The target was fungal trafficking protein particle complex subunit 6B.

Target sequence: MSRPRTDDPPSTGPQLSSSALDLLLIELVPLSFRIVNELAARGAEEDDEGVREAVFHRLDAQGYRVGQALAERFSPSTPRPSSPLDSIKFVCRDLWGAMYKKQIDNLKTNHRGTFVLTDARFPPLARMSADRKLGPRAAELALTRAQPFLWFHCGVVRGALNALGMDVVVNAETQELPIAVFQVRVVGSKP

Starting minibinder sequence: MKDFLALLIREFRAANDEYERLVDEKEANDDGSDSAADFARRRRHIRKDAGIIDGSERTLAQL

The two are predicted to dock like this:
């Protein structure tokens, strides 16, 4: 073989775009922490809980703008969804497809304004493996360090749904890498 | 997807510009050679502490 199989002469935009996307998503979180820590040094927030909450708000706000813009750019053939469930399905299928070329793996709802979206192999977390050789404490640390990497996407989901006419609160967690679980709750709904 | 990447780049640049302004303000307020050396040490610590991945040097060099 005179050249590697991944050395395609034409610019393979999806492959190049995927590498750039991965890099930016990985670096966005540390950048947000750097900003918040610099502001904290000026006497704003000093403890870890305050720093993490400030980082969440920054990442969520960035995601909100991106999600809103993405949803607005997707309406070439889509009238406004006729129901909250249709809006959630748009996020699970079309929005996820635009971001990661996949869909949400599982959607659950209590039919009272709460939706749980599960991505069993979430691409931003897929590069964050838990090394079990270091024991269960290392696995717990990996999960803790992974949580901020979900916060931008909380914003993306919230912003996209806002563009579709839904006012929601979005939270996320991972209890096993690379699984991501997003909880979406319509403002004013009952559990 | 190219639309998502473009929007993410815009958000990343805005945040990086904010960070660079904060660093520049700190340098301007620390007038003096001793203060500048101390500020440079803190700047290096901030980059090290915030970096889960070796992207902070690349980010600064790119902008």
């Amino acid at each position: 073989m005179s050249r590697p199989r991944t050395d395609d002469p034409p610019s393979t935009g999806p492959q190049l775009s995927s590498s750039a996307l991965d890099l930016l998503l990985i670096e966005l979180v540390p950048l947000s922490f750097r900003i918040v820590n610099e502001l904290a040094a000026r006497g704003a927030e000093e403890d870890d809980e305050g720093v993490r909450e400030a980082v969440f708000h920054r990442l969520d706000a960035q995601g909100y703008r991106v999600g809103q813009a993405l949803a607005e750019r997707f309406s070439p053939s889509t009238p406004r969804p006729s129901s909250p469930l249709d809006s959630i399905k748009f996020v699970c299928r079309d929005l996820w497809g635009a971001m990661y070329k996949k869909q949400i793996d599982n959607l659950k709802t209590n039919h009272r304004g709460t939706f749980v979206l599960t991505d069993a192999r979430f691409p931003p977390l897929a590069r964050m493996s838990a090394d079990r050789k270091l024991g269960p404490r290392a696995a717990e640390l990996a999960l803790t360090r992974a949580q901020p990497f979900l916060w931008f996407h909380c914003g993306v989901v919230r912003g996209a749904l806002n563009a579709l006419g839904m006012d929601v609160v979005v939270n996320a967690e991972t209890q096993e890498l690379p699984i991501a679980v997003f909880q979406v709750r319509v403002v004013g709904s009952k559990p | 997807m190219k639309d998502f990447l473009a929007l993410l780049i815009r958000e990343f640049r805005a945040a990086n510009d904010e960070y660079e302004r904060l660093v520049d303000e700190k340098e301007a307020n620390d007038d003096g050679s001793d203060s500048a050396a101390d500020f440079a040490r803190r700047r290096r610590h901030i980059r090290k502490d915030a970096g889960i991945i070796d992207g902070s040097e690349r980010t600064l060099a790119q902008l």

All structures and outcomes described here were computed, and no affinity was measured.

## A15S

The A15S mutant showed essentially unchanged predicted binding. Binder A15, in the first helix, lay against target L31. Serine kept that contact and added a hydrogen bond to target Q62, without evident benefit. The starting design remained the baseline.

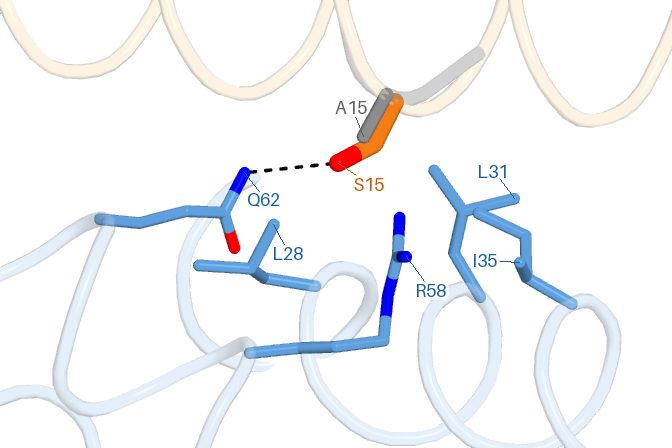
A15S near target L31 and Q62, with the old side chain in gray, the new one in orange and target residues in blue. These views use one predicted model apiece and draw its polar contacts as dashes; a bond that most other predictions lack is treated as absent in the text.

## E25G, R47I and R58L

Together, E25G, R47I and R58L made little difference to predicted complex formation. Glycine removed the salt bridge from binder E25 to target R42, while binder positions 47 and 58, in the second helix, stayed off the target. New contacts from binder Y19, V23 and F39 may have offset the loss. The mutations were not retained.

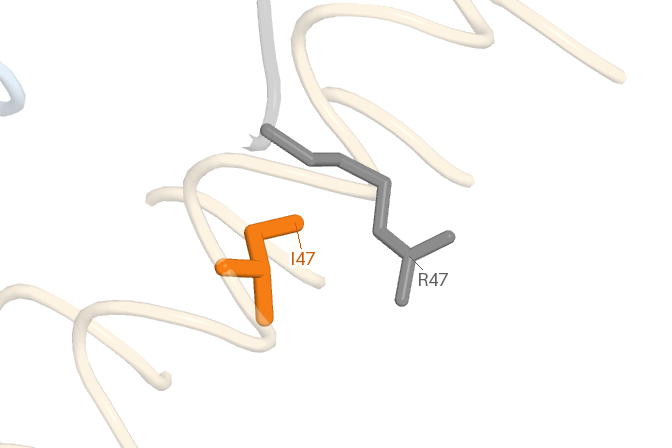
R47I, with the old binder superimposed on the new pose and no target residue close enough to draw.

## F4I, L8H and A15Y

The F4I/L8H/A15Y mutant was predicted to bind far more loosely than the baseline. Binder F4 and L8 had occupied a hydrophobic surface including target L21, L25, M99 and F152. A smaller residue at 4, a polar one at 8 and a bulky one at 15 could each have spoiled the fit, but no reliable pose emerged to distinguish these explanations.

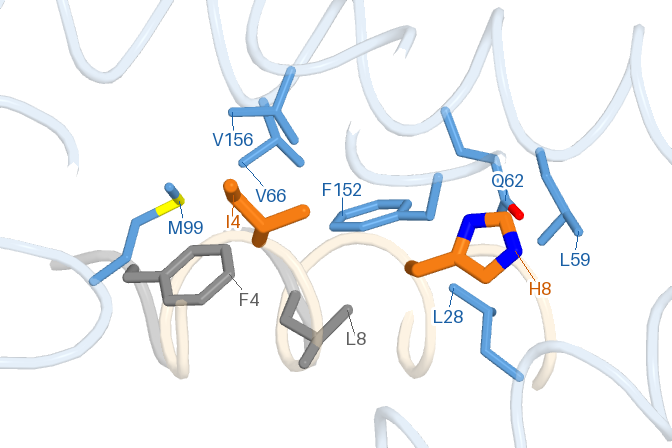
F4I and L8H superimposed on the earlier pose, near target V66, M99 and F152.

## F4W, L5T and L8I

The combination of F4W, L5T and L8I was predicted to be detrimental. Binder W4 hydrogen-bonded to the backbone of target A98 but lost phenylalanine's contacts with target V66 and F152, which binder I8 now touched. Binder T5 only grazed target L21, where leucine had covered S17, A20 and L21. Poorer nonpolar packing may have outweighed the gains, although no mutation was isolated.

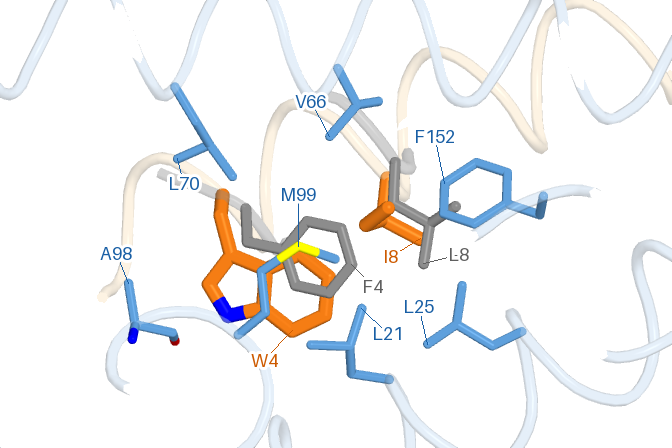
F4W and L8I among target L21, L25, V66, A98, M99 and F152.

## K2L, L8A and E11P

The K2L/L8A/E11P mutant fell far below the baseline in predicted binding. Its pose was too uncertain to interpret. Binder K2 had made no stable contact, but alanine removed most of the side chain that met target L24, L25 and F152. Proline eliminated the carboxylate that paired with target R65 and probably distorted the first helix.

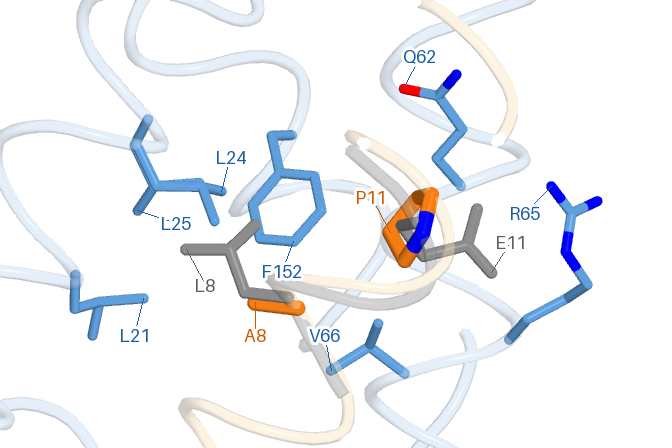
L8A and E11P with target L24, L25, Q62, R65 and F152.

## M1L

The M1L mutant showed reduced predicted binding. The binder's N-terminal methionine had rested against target A98, whereas leucine found no lasting contact. The longer, unbranched side chain may have reached this site more easily.

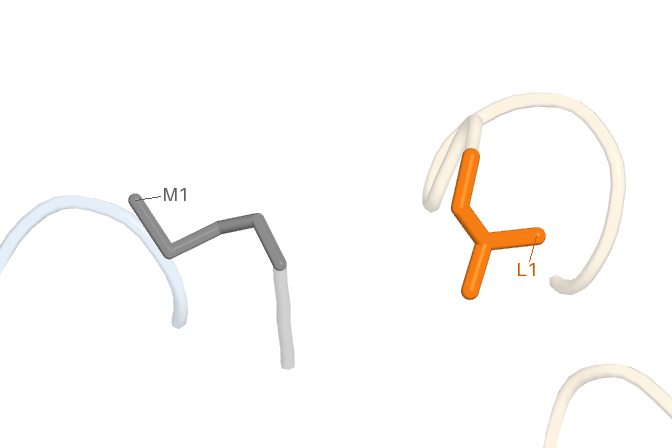
M1L, with the old binder overlaid on the new pose and no target residue within drawing range.

## D3T, E11D and R58Y

D3T, E11D and R58Y together caused a large loss in predicted complex formation. No dependable pose was obtained. Binder D3 had only brushed target L70 and R73, and binder R58 had no stable contact. Aspartate at 11 kept the charge but may have been too short to engage target Q62 and R65, a possibility not tested alone.

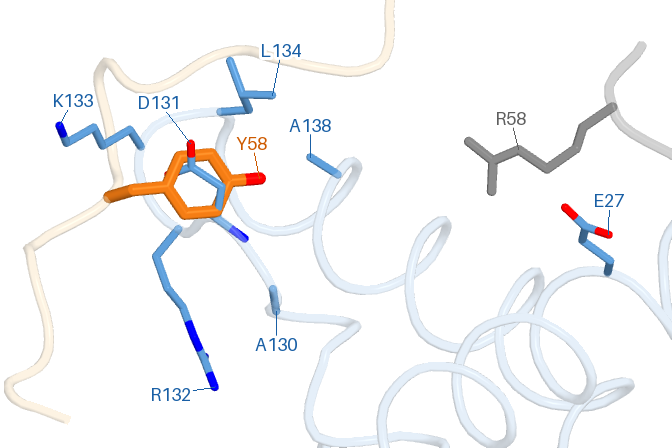
R58Y superimposed on the earlier pose, near target E27, D131, R132 and K133.

## E11R

The E11R mutant was predicted to bind more loosely than the baseline. Binder E11 had formed a salt bridge with target R65 and a backbone hydrogen bond to target Q62. Arginine lost both and, although it touched target V66, placed a positive charge beside R65. Repulsion probably compounded the loss of the ion pair.

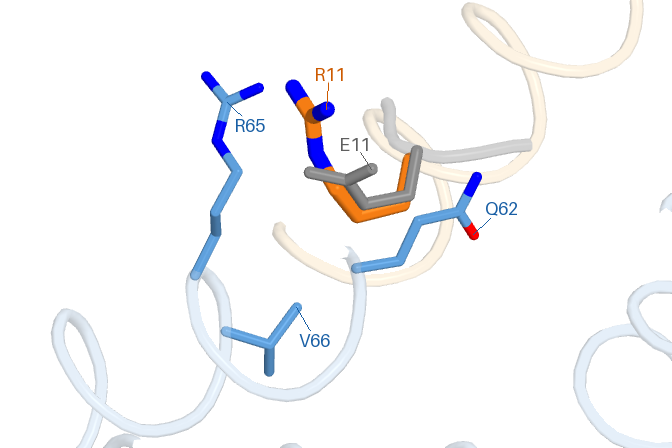
E11R beside target Q62, R65 and V66.

## E11I

The prediction for E11I was unfavorable. Isoleucine still contacted target Q62 but lacked the hydrogen bond and salt bridge. As the pose shifted, binder L8 gained target L21, while F4 lost target F152 and L5 lost target S17 and L21. A neutral residue thus also fared worse, suggesting that glutamate's own interactions mattered.

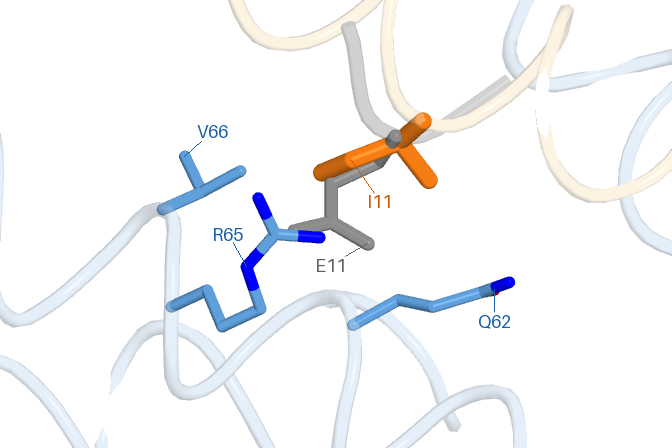
E11I beside target Q62, R65 and V66.

## L7W, A50V and I52T

The L7W/A50V/I52T mutant greatly underperformed the baseline in predicted binding. Binder L7 had fitted against target V66, A69, L70 and R73, where tryptophan may have been too large. Binder A50 and I52 had no stable target contacts, but their replacement could have disturbed the second helix. Without a trustworthy pose, the cause remained open.

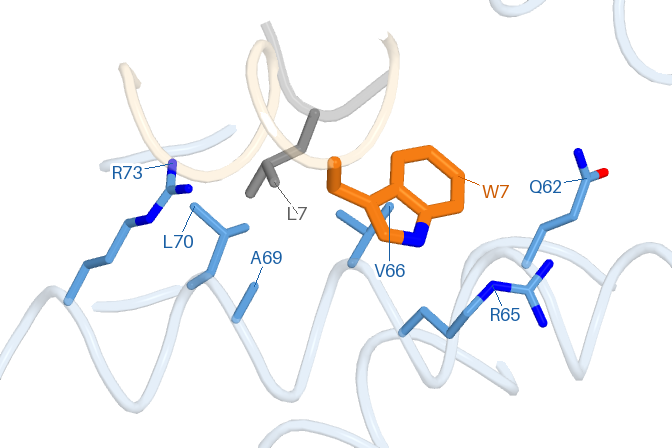
L7W superimposed on the earlier pose, near target V66, A69, L70 and R73.

## I53T

The I53T mutant showed about the same predicted binding as the baseline. Neither residue at this second-helix position engaged the target, consistent with the neutral result. The starting design was kept.

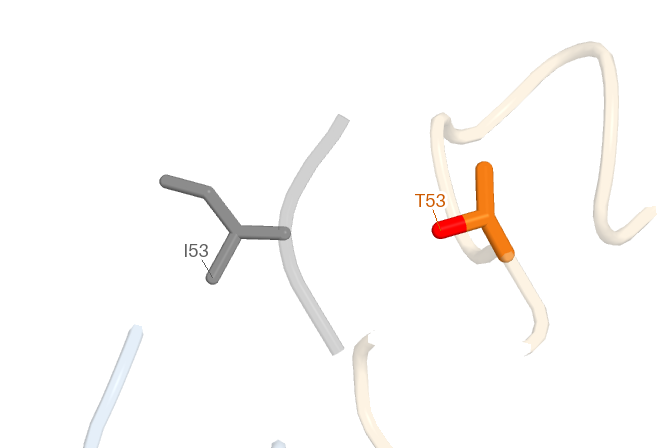
I53T, with the old binder overlaid on the new pose and no target residue near enough to show.

## K26R

K26R produced a gain in predicted complex formation. Both lysine and arginine at binder position 26 formed a salt bridge with target E38, so the contacts alone did not explain the gain. The guanidinium group may have offered better geometry for pairing with the carboxylate. This mutant became the baseline.

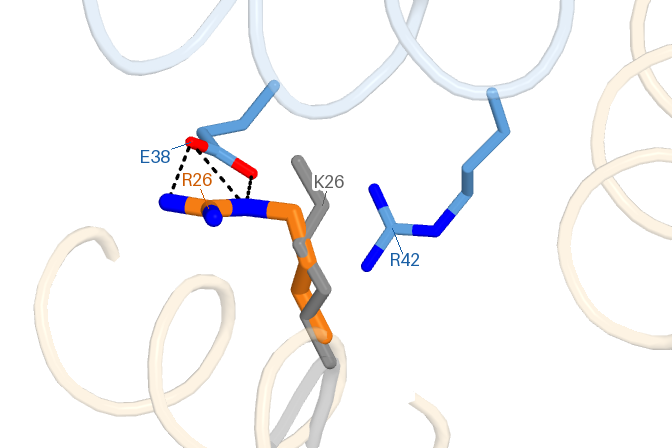
K26R near target E38 and R42.

## A15G, A37D and H45R

The A15G/A37D/H45R mutant was predicted to bind less tightly than the new baseline. Glycine left only marginal contact with target L31 and I35, although binder E18 now reached I35. Binder positions 37 and 45 stayed off the target. Lost packing and glycine's low helix propensity were plausible causes, but the other mutations could have contributed.

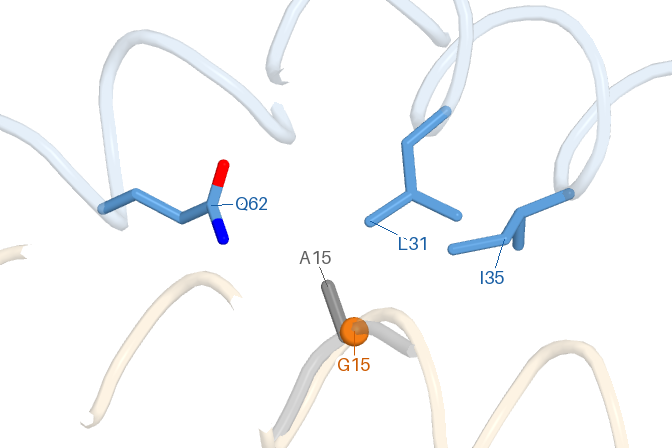
A15G near target L31, I35 and Q62.

## E11M

E11M was predicted to be strongly detrimental. Methionine lay against target Q62 and V66 without glutamate's polar interactions. Binder F4 also lost target F152, and binder L7 lost target A69 and L70. Like the other single mutations here, it suggested that nonpolar contact could not replace the salt bridge to target R65.

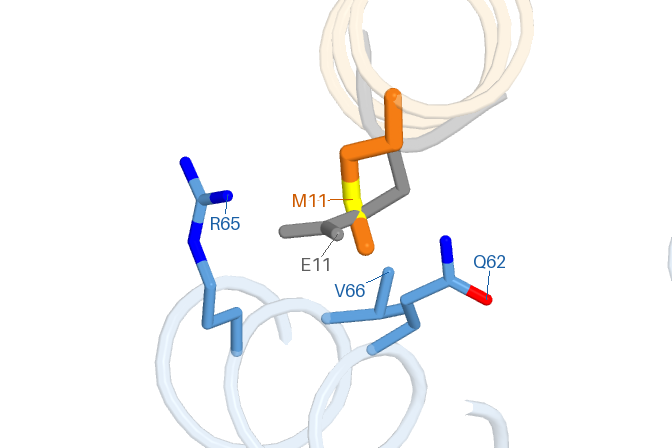
E11M beside target Q62, R65 and V66.

## L63F

The L63F mutant roughly matched the baseline in predicted binding. Neither side chain at the binder's C-terminus made a persistent target contact, so the aromatic ring apparently added nothing. It was not carried forward.

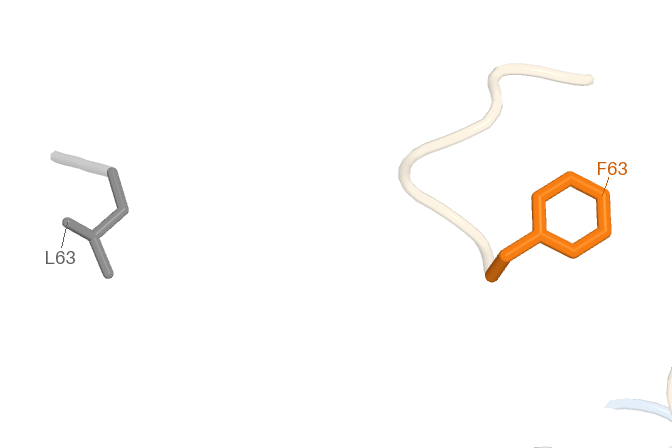
L63F, with the old binder superimposed on the new pose and no target residue close enough to draw.

## H45Q, D54R and T59V

The H45Q/D54R/T59V mutant showed greatly improved predicted binding. None of these second-helix positions had previously held a stable target contact. Binder Q45 now lay against target R34 and hydrogen-bonded to it, while V59, with a methyl in place of threonine's hydroxyl, contacted target L16, S17 and A20. Binder R54 stayed off the target. Binder M1 and F4 also gained target Y100, and M1 reached target S17. The broader interface probably explained the gain, though no mutation could be credited alone. All three were retained.

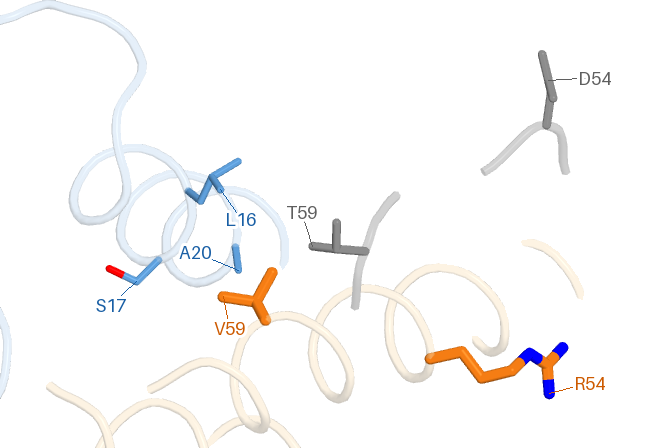
T59V and D54R, with the old binder overlaid on the new pose and target L16, S17 and A20 shown.

## Final design and interface preferences

The best design carried K26R, H45Q, D54R and T59V. Its interface was modelled with confidence, and its predicted binding far exceeded that of the start.

Final sequence: MKDFLALLIREFRAANDEYERLVDEREANDDGSDSAADFARRRRQIRKDAGIIRGSERVLAQL

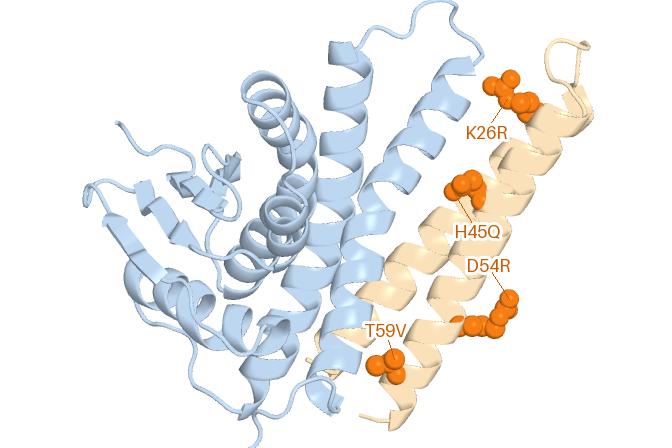
The final complex, with the target in pale blue, the binder in pale orange and side chains differing from the start as orange spheres.

The predictions favored a hydrophobic face on the binder's first helix: F4, L5, L7 and L8 against target L21, L24, L25, V66, L70, M99 and F152, with methionine at position 1 near A98. Binder F12, Y19 and L22 extended this face along target L28, L31, I35 and L39, but were never varied. Position 15 accepted alanine or serine.

Around this face, the predictions favored glutamate at binder position 11 for target Q62 and R65, and arginine at 26 for target E38. They also favored an engaged second helix, with polar Q45 at target R34 and nonpolar V59 at target L16, S17 and A20, although these were tested only together and with D54R. In the final model, binder R42, K48 and D49 formed salt bridges with target E38, E27 and R34, respectively.

The clearest changes to avoid were a positive or nonpolar residue at binder position 11 and leucine at position 1. Reshaping positions 4, 5, 7 and 8, or placing glycine or tyrosine at 15, was also disfavored, on the weaker evidence of combined mutations.